Substitutions in a minibinder against glycine cleavage system H protein

The target is the lipoyl-binding domain of glycine cleavage system H protein from Corynebacterium aurimucosum.

Target sequence: TVRIGITSVATDRLGEVVFAELPAVGDTVEHGETCGEVESTKSVSDLYSPVTGTVTAVNEGVHDDYAVINNDPFGEGWLFEVE

Starting binder: SVLDELRRLAREIDAQIAKIRREGVTEENLQRLIALFMQYNKRLAEAKRQAGGFSEAELRALEEALRLFERFRRAMRAFLLRAYGRPPVELEAN

Backbone model:
């Protein structure tokens, strides 16, 4: 099981995240394919999965404060987990 | 109340969306809309935390606020696409 977050490069480019659309538990994600979307102060961006597998958990807490996605991408700002 | 604040912000957001539609997207008018949307989302999160104490009328108002969130987000998204395009975001596994 691996935990998925945005890269440090993406953090630098993206601006502050204001909305995220994440996959659902049970969805299949594929390496290099889109699996969600983020909207920031300066982009609408597709999320590309770094792994192939089944989503086993999604961080519902990000919907209360999307800025954690930028600020703490593997702490409170994690997005989903894959098995 | 947080619901009164959501109603006020919704009116401001509607006005800002209408202004952008009339005048076209500029960085200034889009960033104003985004700031209002961020305030709206923050107040909406607060309302959701308070919902356990809401009356039926207050729950209906919260439900309306949630529907308006989606409408505002979609408008904001459309303007962002016109202004900035669609760069990819790569994720990493930990």
């Amino acid at each position: 099981t691996v935990r998925i977050g945005i890269t440090s490069v993406a953090t630098d480019r993206l601006g502050e995240v204001v909305f995220a659309e994440l996959p659902a538990v049970g969805d299949t994600v594929e390496h290099g394919e889109t699996c969600g979307e983020v909207e920031s102060t300066k982009s609408v961006s597709d999320l590309y999965s770094p792994v192939t597998g089944t989503v086993t958990a999604v961080n519902e807490g990000v919907h209360d404060d999307y800025a954690v996605i930028n600020n703490d991408p593997f702490g409170e700002g994690w997005l989903f987990e894959v098995e | 109340s947080v619901l009164d604040e959501l109603r006020r912000l919704a009116r401001e957001i509607d006005a800002q969306i209408a202004k952008i539609r009339r005048e076209g997207v500029t960085e200034e008018n889009l960033q104003r809309l985004i700031a209002l949307f961020m305030q709206y989302n923050k107040r909406l999160a607060e309302a959701k935390r308070q919902a356990g104490g809401f009356s039926e009328a207050e729950l209906r108002a919260l439900e309306e606020a949630l529907r308006l969130f989606e409408r505002f987000r979609r408008a904001m998204r459309a303007f962002l696409l016109r202004a900035y395009g669609r760069p990819p975001v790569e994720l990493e596994a930990n």

Every structure here is computed, and every verdict on binding comes from a prediction about the interface, not a measurement.

The starting binder is the first template, the design against which a variant is compared. E12→Q neutralizes a glutamate in its first helix that has no lasting contact with the target. The variant ranks about the same and is set aside. Q12 also stays clear of the target, which probably explains why its charge matters little.

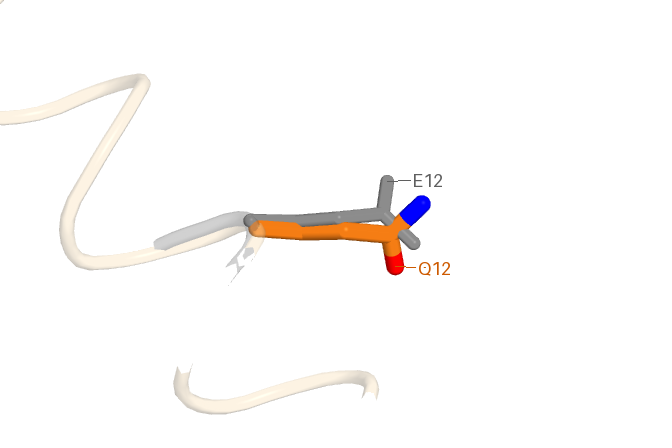
E12→Q, with the old side chain in gray and the new one in orange; target residues, blue in close-ups, are too distant to appear here. Here and below, any dashes link polar atoms that lie close in one sampled model; the description keeps to bonds found in a majority of the models.

R86→Y replaces an arginine in the binder's first strand that forms salt bridges with target E37 and D46. It is predicted to diminish binding. The tyrosine lies against target V44 and D46 and hydrogen-bonds to D46, but a neutral ring seems a poor substitute for a positive charge beside these carboxylates.

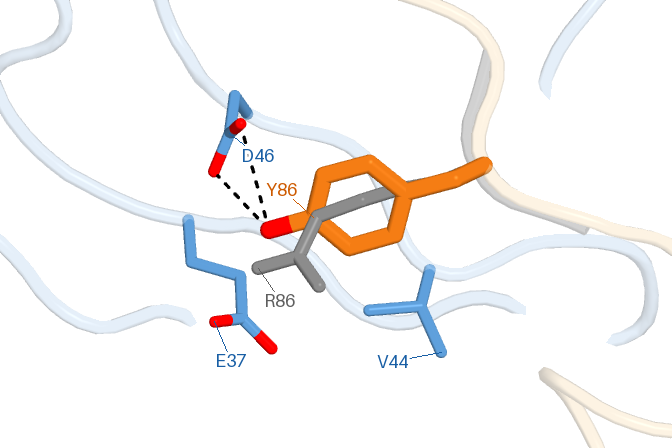
R86→Y beside target E37, V44 and D46.

P87→S alters the next strand position, where proline rests on target S43 and makes a backbone hydrogen bond to S45. This variant ranks better and becomes the template. S87 pairs its backbone with those of target V44 and D46 and hydrogen-bonds to S45. Serine has the backbone NH that proline lacks, which likely lets the binder pair more fully with the target strand.

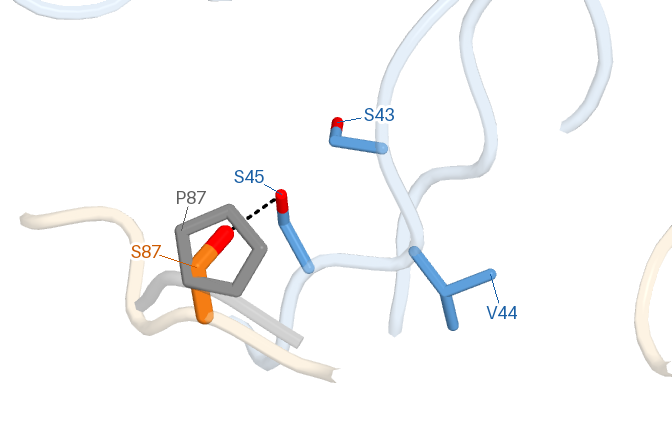
P87→S with target S43, V44 and S45.

M38→L + N94→Y changes a second-helix methionine lying against target E16 and V18, and the terminal asparagine, which pairs with the backbone of target R3 and touches F74. Predicted binding is essentially unchanged, so neither is kept. L38 only grazes target E16, while Y94 retains the old contacts and adds packing on R3 and hydrogen bonds to the P73 and F74 backbones. A loss may offset a gain, but the two are not tested separately.

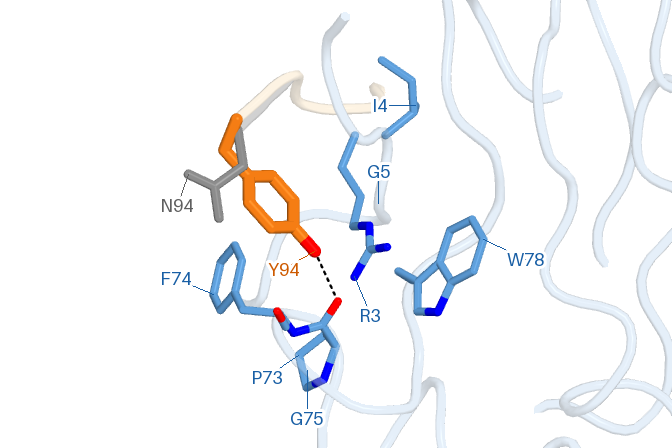
N94→Y among target residues including R3, P73 and F74.

G85→Y puts a ring in the loop before the binder's first strand, where glycine just brushes target V44. The calculation disfavors it. Y85 makes only glancing contact with target S43 and V44, while binder R86 loses its salt bridge to target E37 and binder Q31 its hydrogen bond to target T41. The turn may need glycine's backbone freedom.

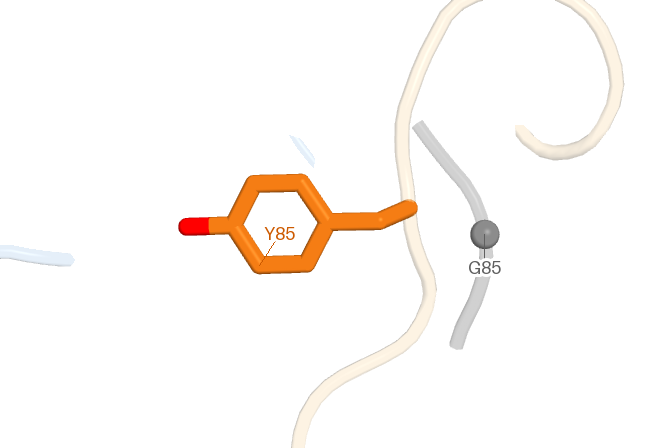
G85→Y, with no target residue near enough to be drawn.

R82→E + E90→V combines a charge reversal in the third helix, at a site without persistent target contact, with replacement of a first-strand glutamate that pairs with the backbone of target T7. The variant is predicted to bind better, and both substitutions enter the template. E82 remains off the interface and V90 only skims target Y48, but binder L91 gains a backbone hydrogen bond with target Y48 and packing against L79. Valine's preference for strands may help seat this segment, though neither substitution can be credited alone.

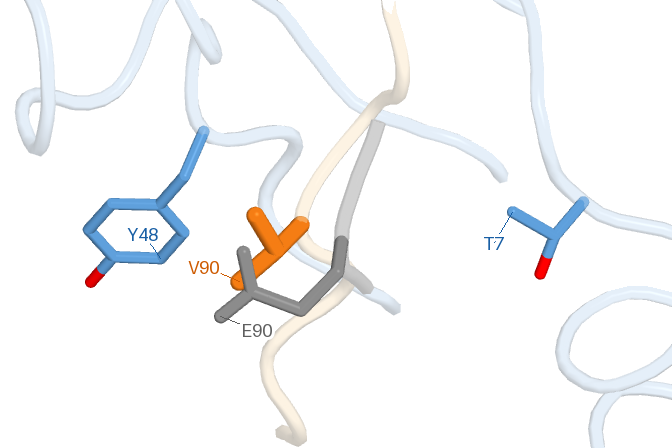
E90→V near target T7 and Y48.

R86→K exchanges the arginine bridging target E37 and D46 for another cation. The ranking holds steady, and arginine stays. Lysine keeps the D46 salt bridge and lies against target V44 and D46. Taken with the tyrosine result, this suggests that a positive charge near D46 matters more than reaching E37.

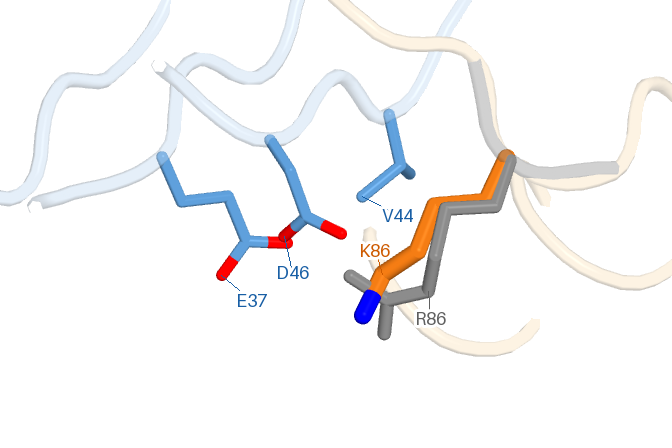
R86→K with target E37, V44 and D46.

A45→Y + F69→V enlarges a second-helix residue touching target D64 and shrinks a third-helix residue resting on target F19. The pair ranks worse. Y45 still meets D64, V69 hardly reaches F19, and binder R73 picks up salt bridges to target E21 and E37. Crowding at position 45 or removal of the ring at 69 could be responsible.

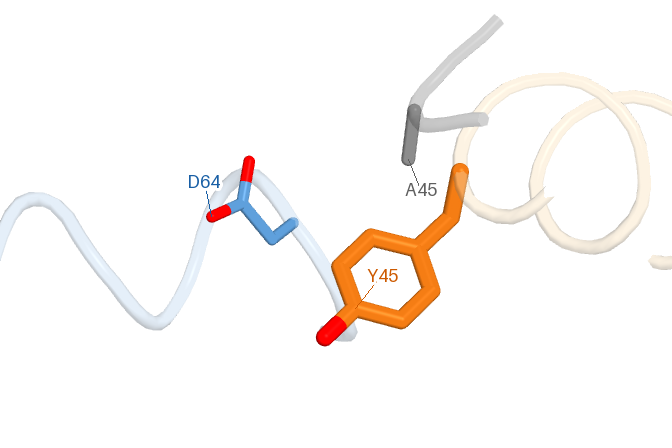
A45→Y next to target D64.

F69→W places a larger aromatic group where phenylalanine meets target F19. The calculation shows no clear preference, leaving the template as it is. Tryptophan preserves the F19 contact, so the site appears to have room for it, although binder A45 and K48 lose touch with target D64.

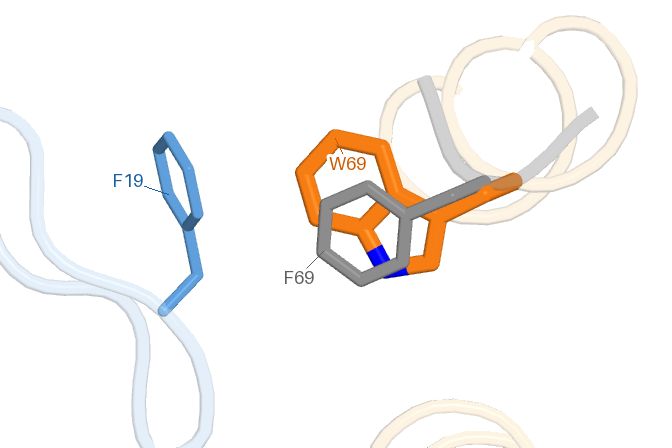
F69→W against target F19.

E92→H changes a second-strand residue that pairs with the backbone of target G5 and leans on T7 and F74. It ranks level with the template and is not adopted. Histidine keeps the G5 and T7 contacts but not F74. The backbone pairing, available to either residue, is probably this position's main contribution.

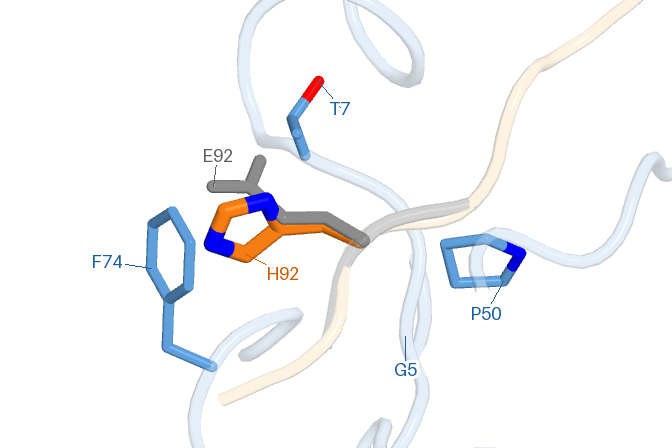
E92→H with target G5, T7, P50 and F74.

S87→P restores the original proline in place of the serine bonded to target V44, S45 and D46. The reversal is predicted to bind worse. Proline returns to its contacts with target S43 and S45, and its backbone does not pair with V44 or D46. Seeing the same preference in another template strengthens the case for strand pairing here.

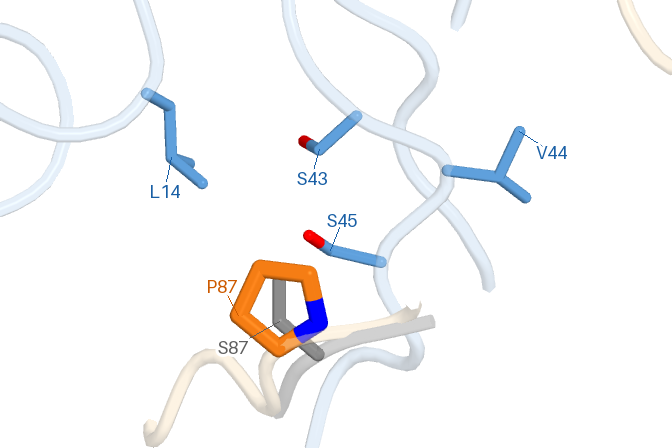
S87→P near target L14, S43, V44 and S45.

F69→Y adds a hydroxyl to the ring that sits on target F19. Predicted binding hardly moves, and phenylalanine is retained. Y69 makes only faint contact with target F19 and Y66, suggesting that close packing between this position and F19 is not essential.

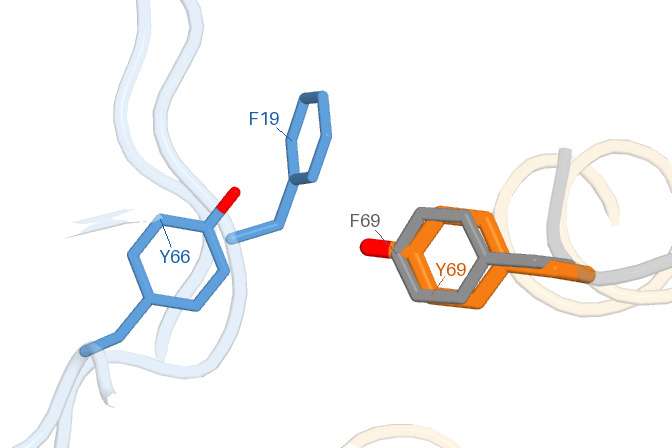
F69→Y with target F19 and Y66.

Y84→H puts a smaller ring at the end of the third helix, where tyrosine lies along target K42. The variant ranks much like the template and is not carried forward. Histidine also rests on K42, so either ring seems able to cover the lysine.

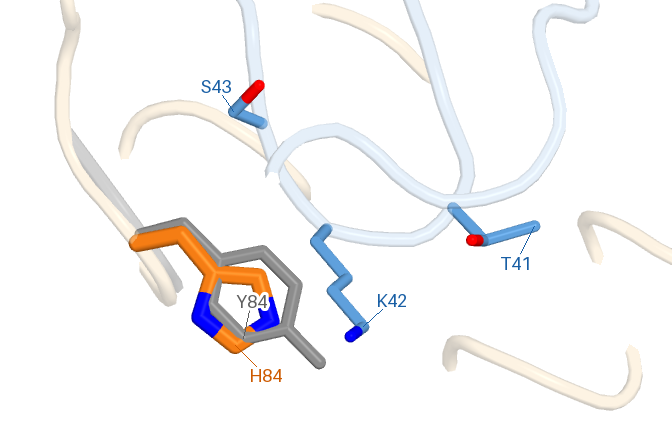
Y84→H beside target T41, K42 and S43.

N41→Y enlarges a second-helix asparagine that only lightly touches target H63 and Y66. It is neither favored nor disfavored, and the template stands. Tyrosine hydrogen-bonds to the backbone of target Y66, but binder A45 and K48 let go of target D64, and binder F69 leaves target F19. These changes may cancel.

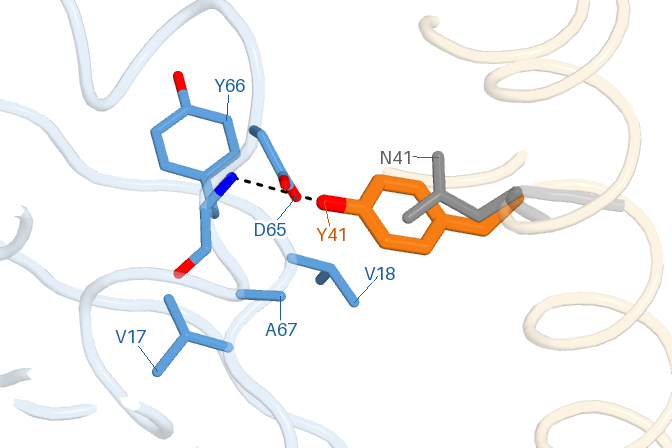
N41→Y near target V18, D65 and Y66, with the old binder laid onto the new pose.

M38→R introduces a positive charge where methionine contacts target E16 and V18. The prediction is about the same, so methionine remains. Arginine keeps both contacts and adds a salt bridge to E16, whose value may be offset by the cost of stripping water from the charges.

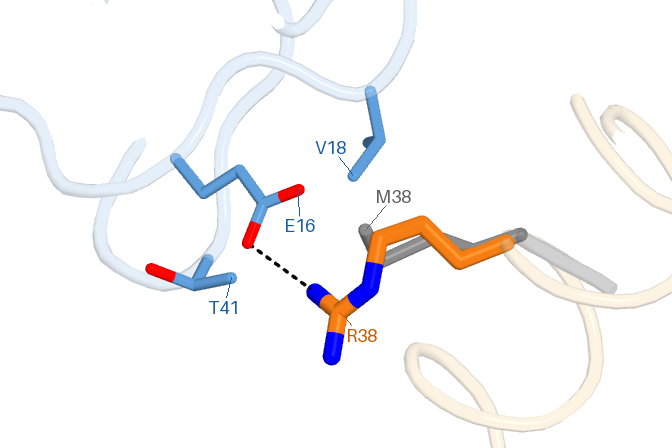
M38→R with target E16, V18 and T41.

A93→L extends a small second-strand side chain that touches target V2. This substitution is disfavored by the calculation. Leucine reaches target P50 and V51 as well as V2, while binder L91 loses packing on target Y48 and binder A45 and K48 lose target D64. Similar losses occur in variants that rank unchanged, so the contacts do not explain the result; the extra bulk may strain the strand's fit.

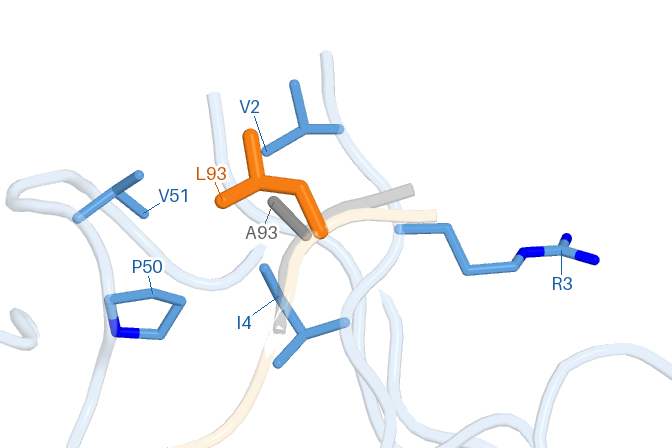
A93→L among target residues including V2, P50 and V51.

N41→H puts an imidazole in place of the asparagine that grazes target H63 and Y66. It is predicted to boost binding slightly and joins the template. Histidine hydrogen-bonds to the H63 backbone and settles against target D64 and Y66, while binder F37 regains contact with target V18. Unlike tyrosine, the smaller ring appears to fit without displacing neighboring contacts.

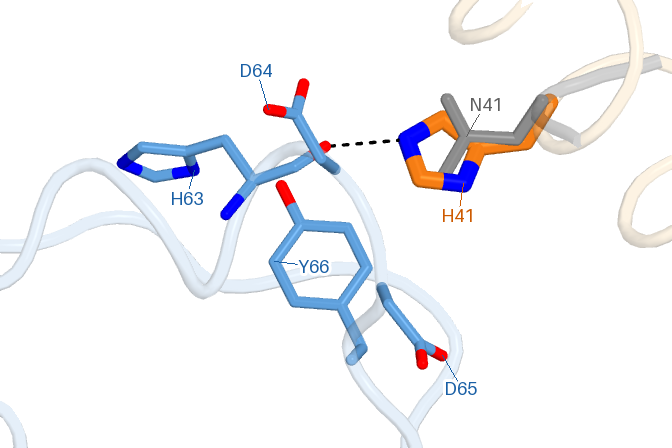
N41→H with target H63, D64, D65 and Y66.

The best design overall carries N41→H + R82→E + P87→S + E90→V. It ranks far better than the starting binder, and its interface is predicted with confidence.

Final binder: SVLDELRRLAREIDAQIAKIRREGVTEENLQRLIALFMQYHKRLAEAKRQAGGFSEAELRALEEALRLFERFRRAMRAFLLEAYGRSPVVLEAN

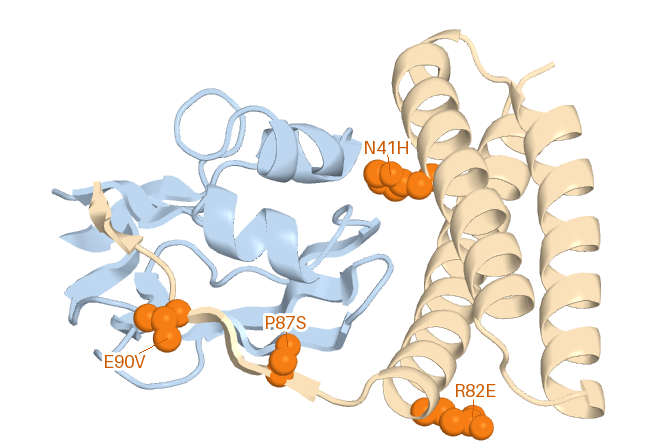
The final complex, with the target in pale blue, the binder in pale orange and the side chains that differ from the start as orange spheres.

The predictions favor a binder whose tail pairs with the target's strands: binder S87, V89 and L91 along target V44, D46 and Y48, and binder E92 and N94 along target G5 and R3. The clearest preferences are serine over proline at binder position 87 and a cation, arginine or lysine, at 86 facing target D46. Hydrophobic binder V89 and L91, never varied, cover a patch that includes target I4, L14, L47 and F80. Binder V90 and E82 are favored as a pair.

On the helices, binder F37, M38 and M76 gather around target V18, binder L80 and L81 cover target V44, and binder R73 and R77 meet the acidic patch of target E37 and E39. Of these, only M38 is varied. Histidine at binder position 41 is slightly favored beside target H63 to Y66, and positions 69 and 84 tolerate other rings. The calculations argue against proline at 87, tyrosine at 86, bulky replacements for binder G85 or A93, and A45→Y + F69→V together.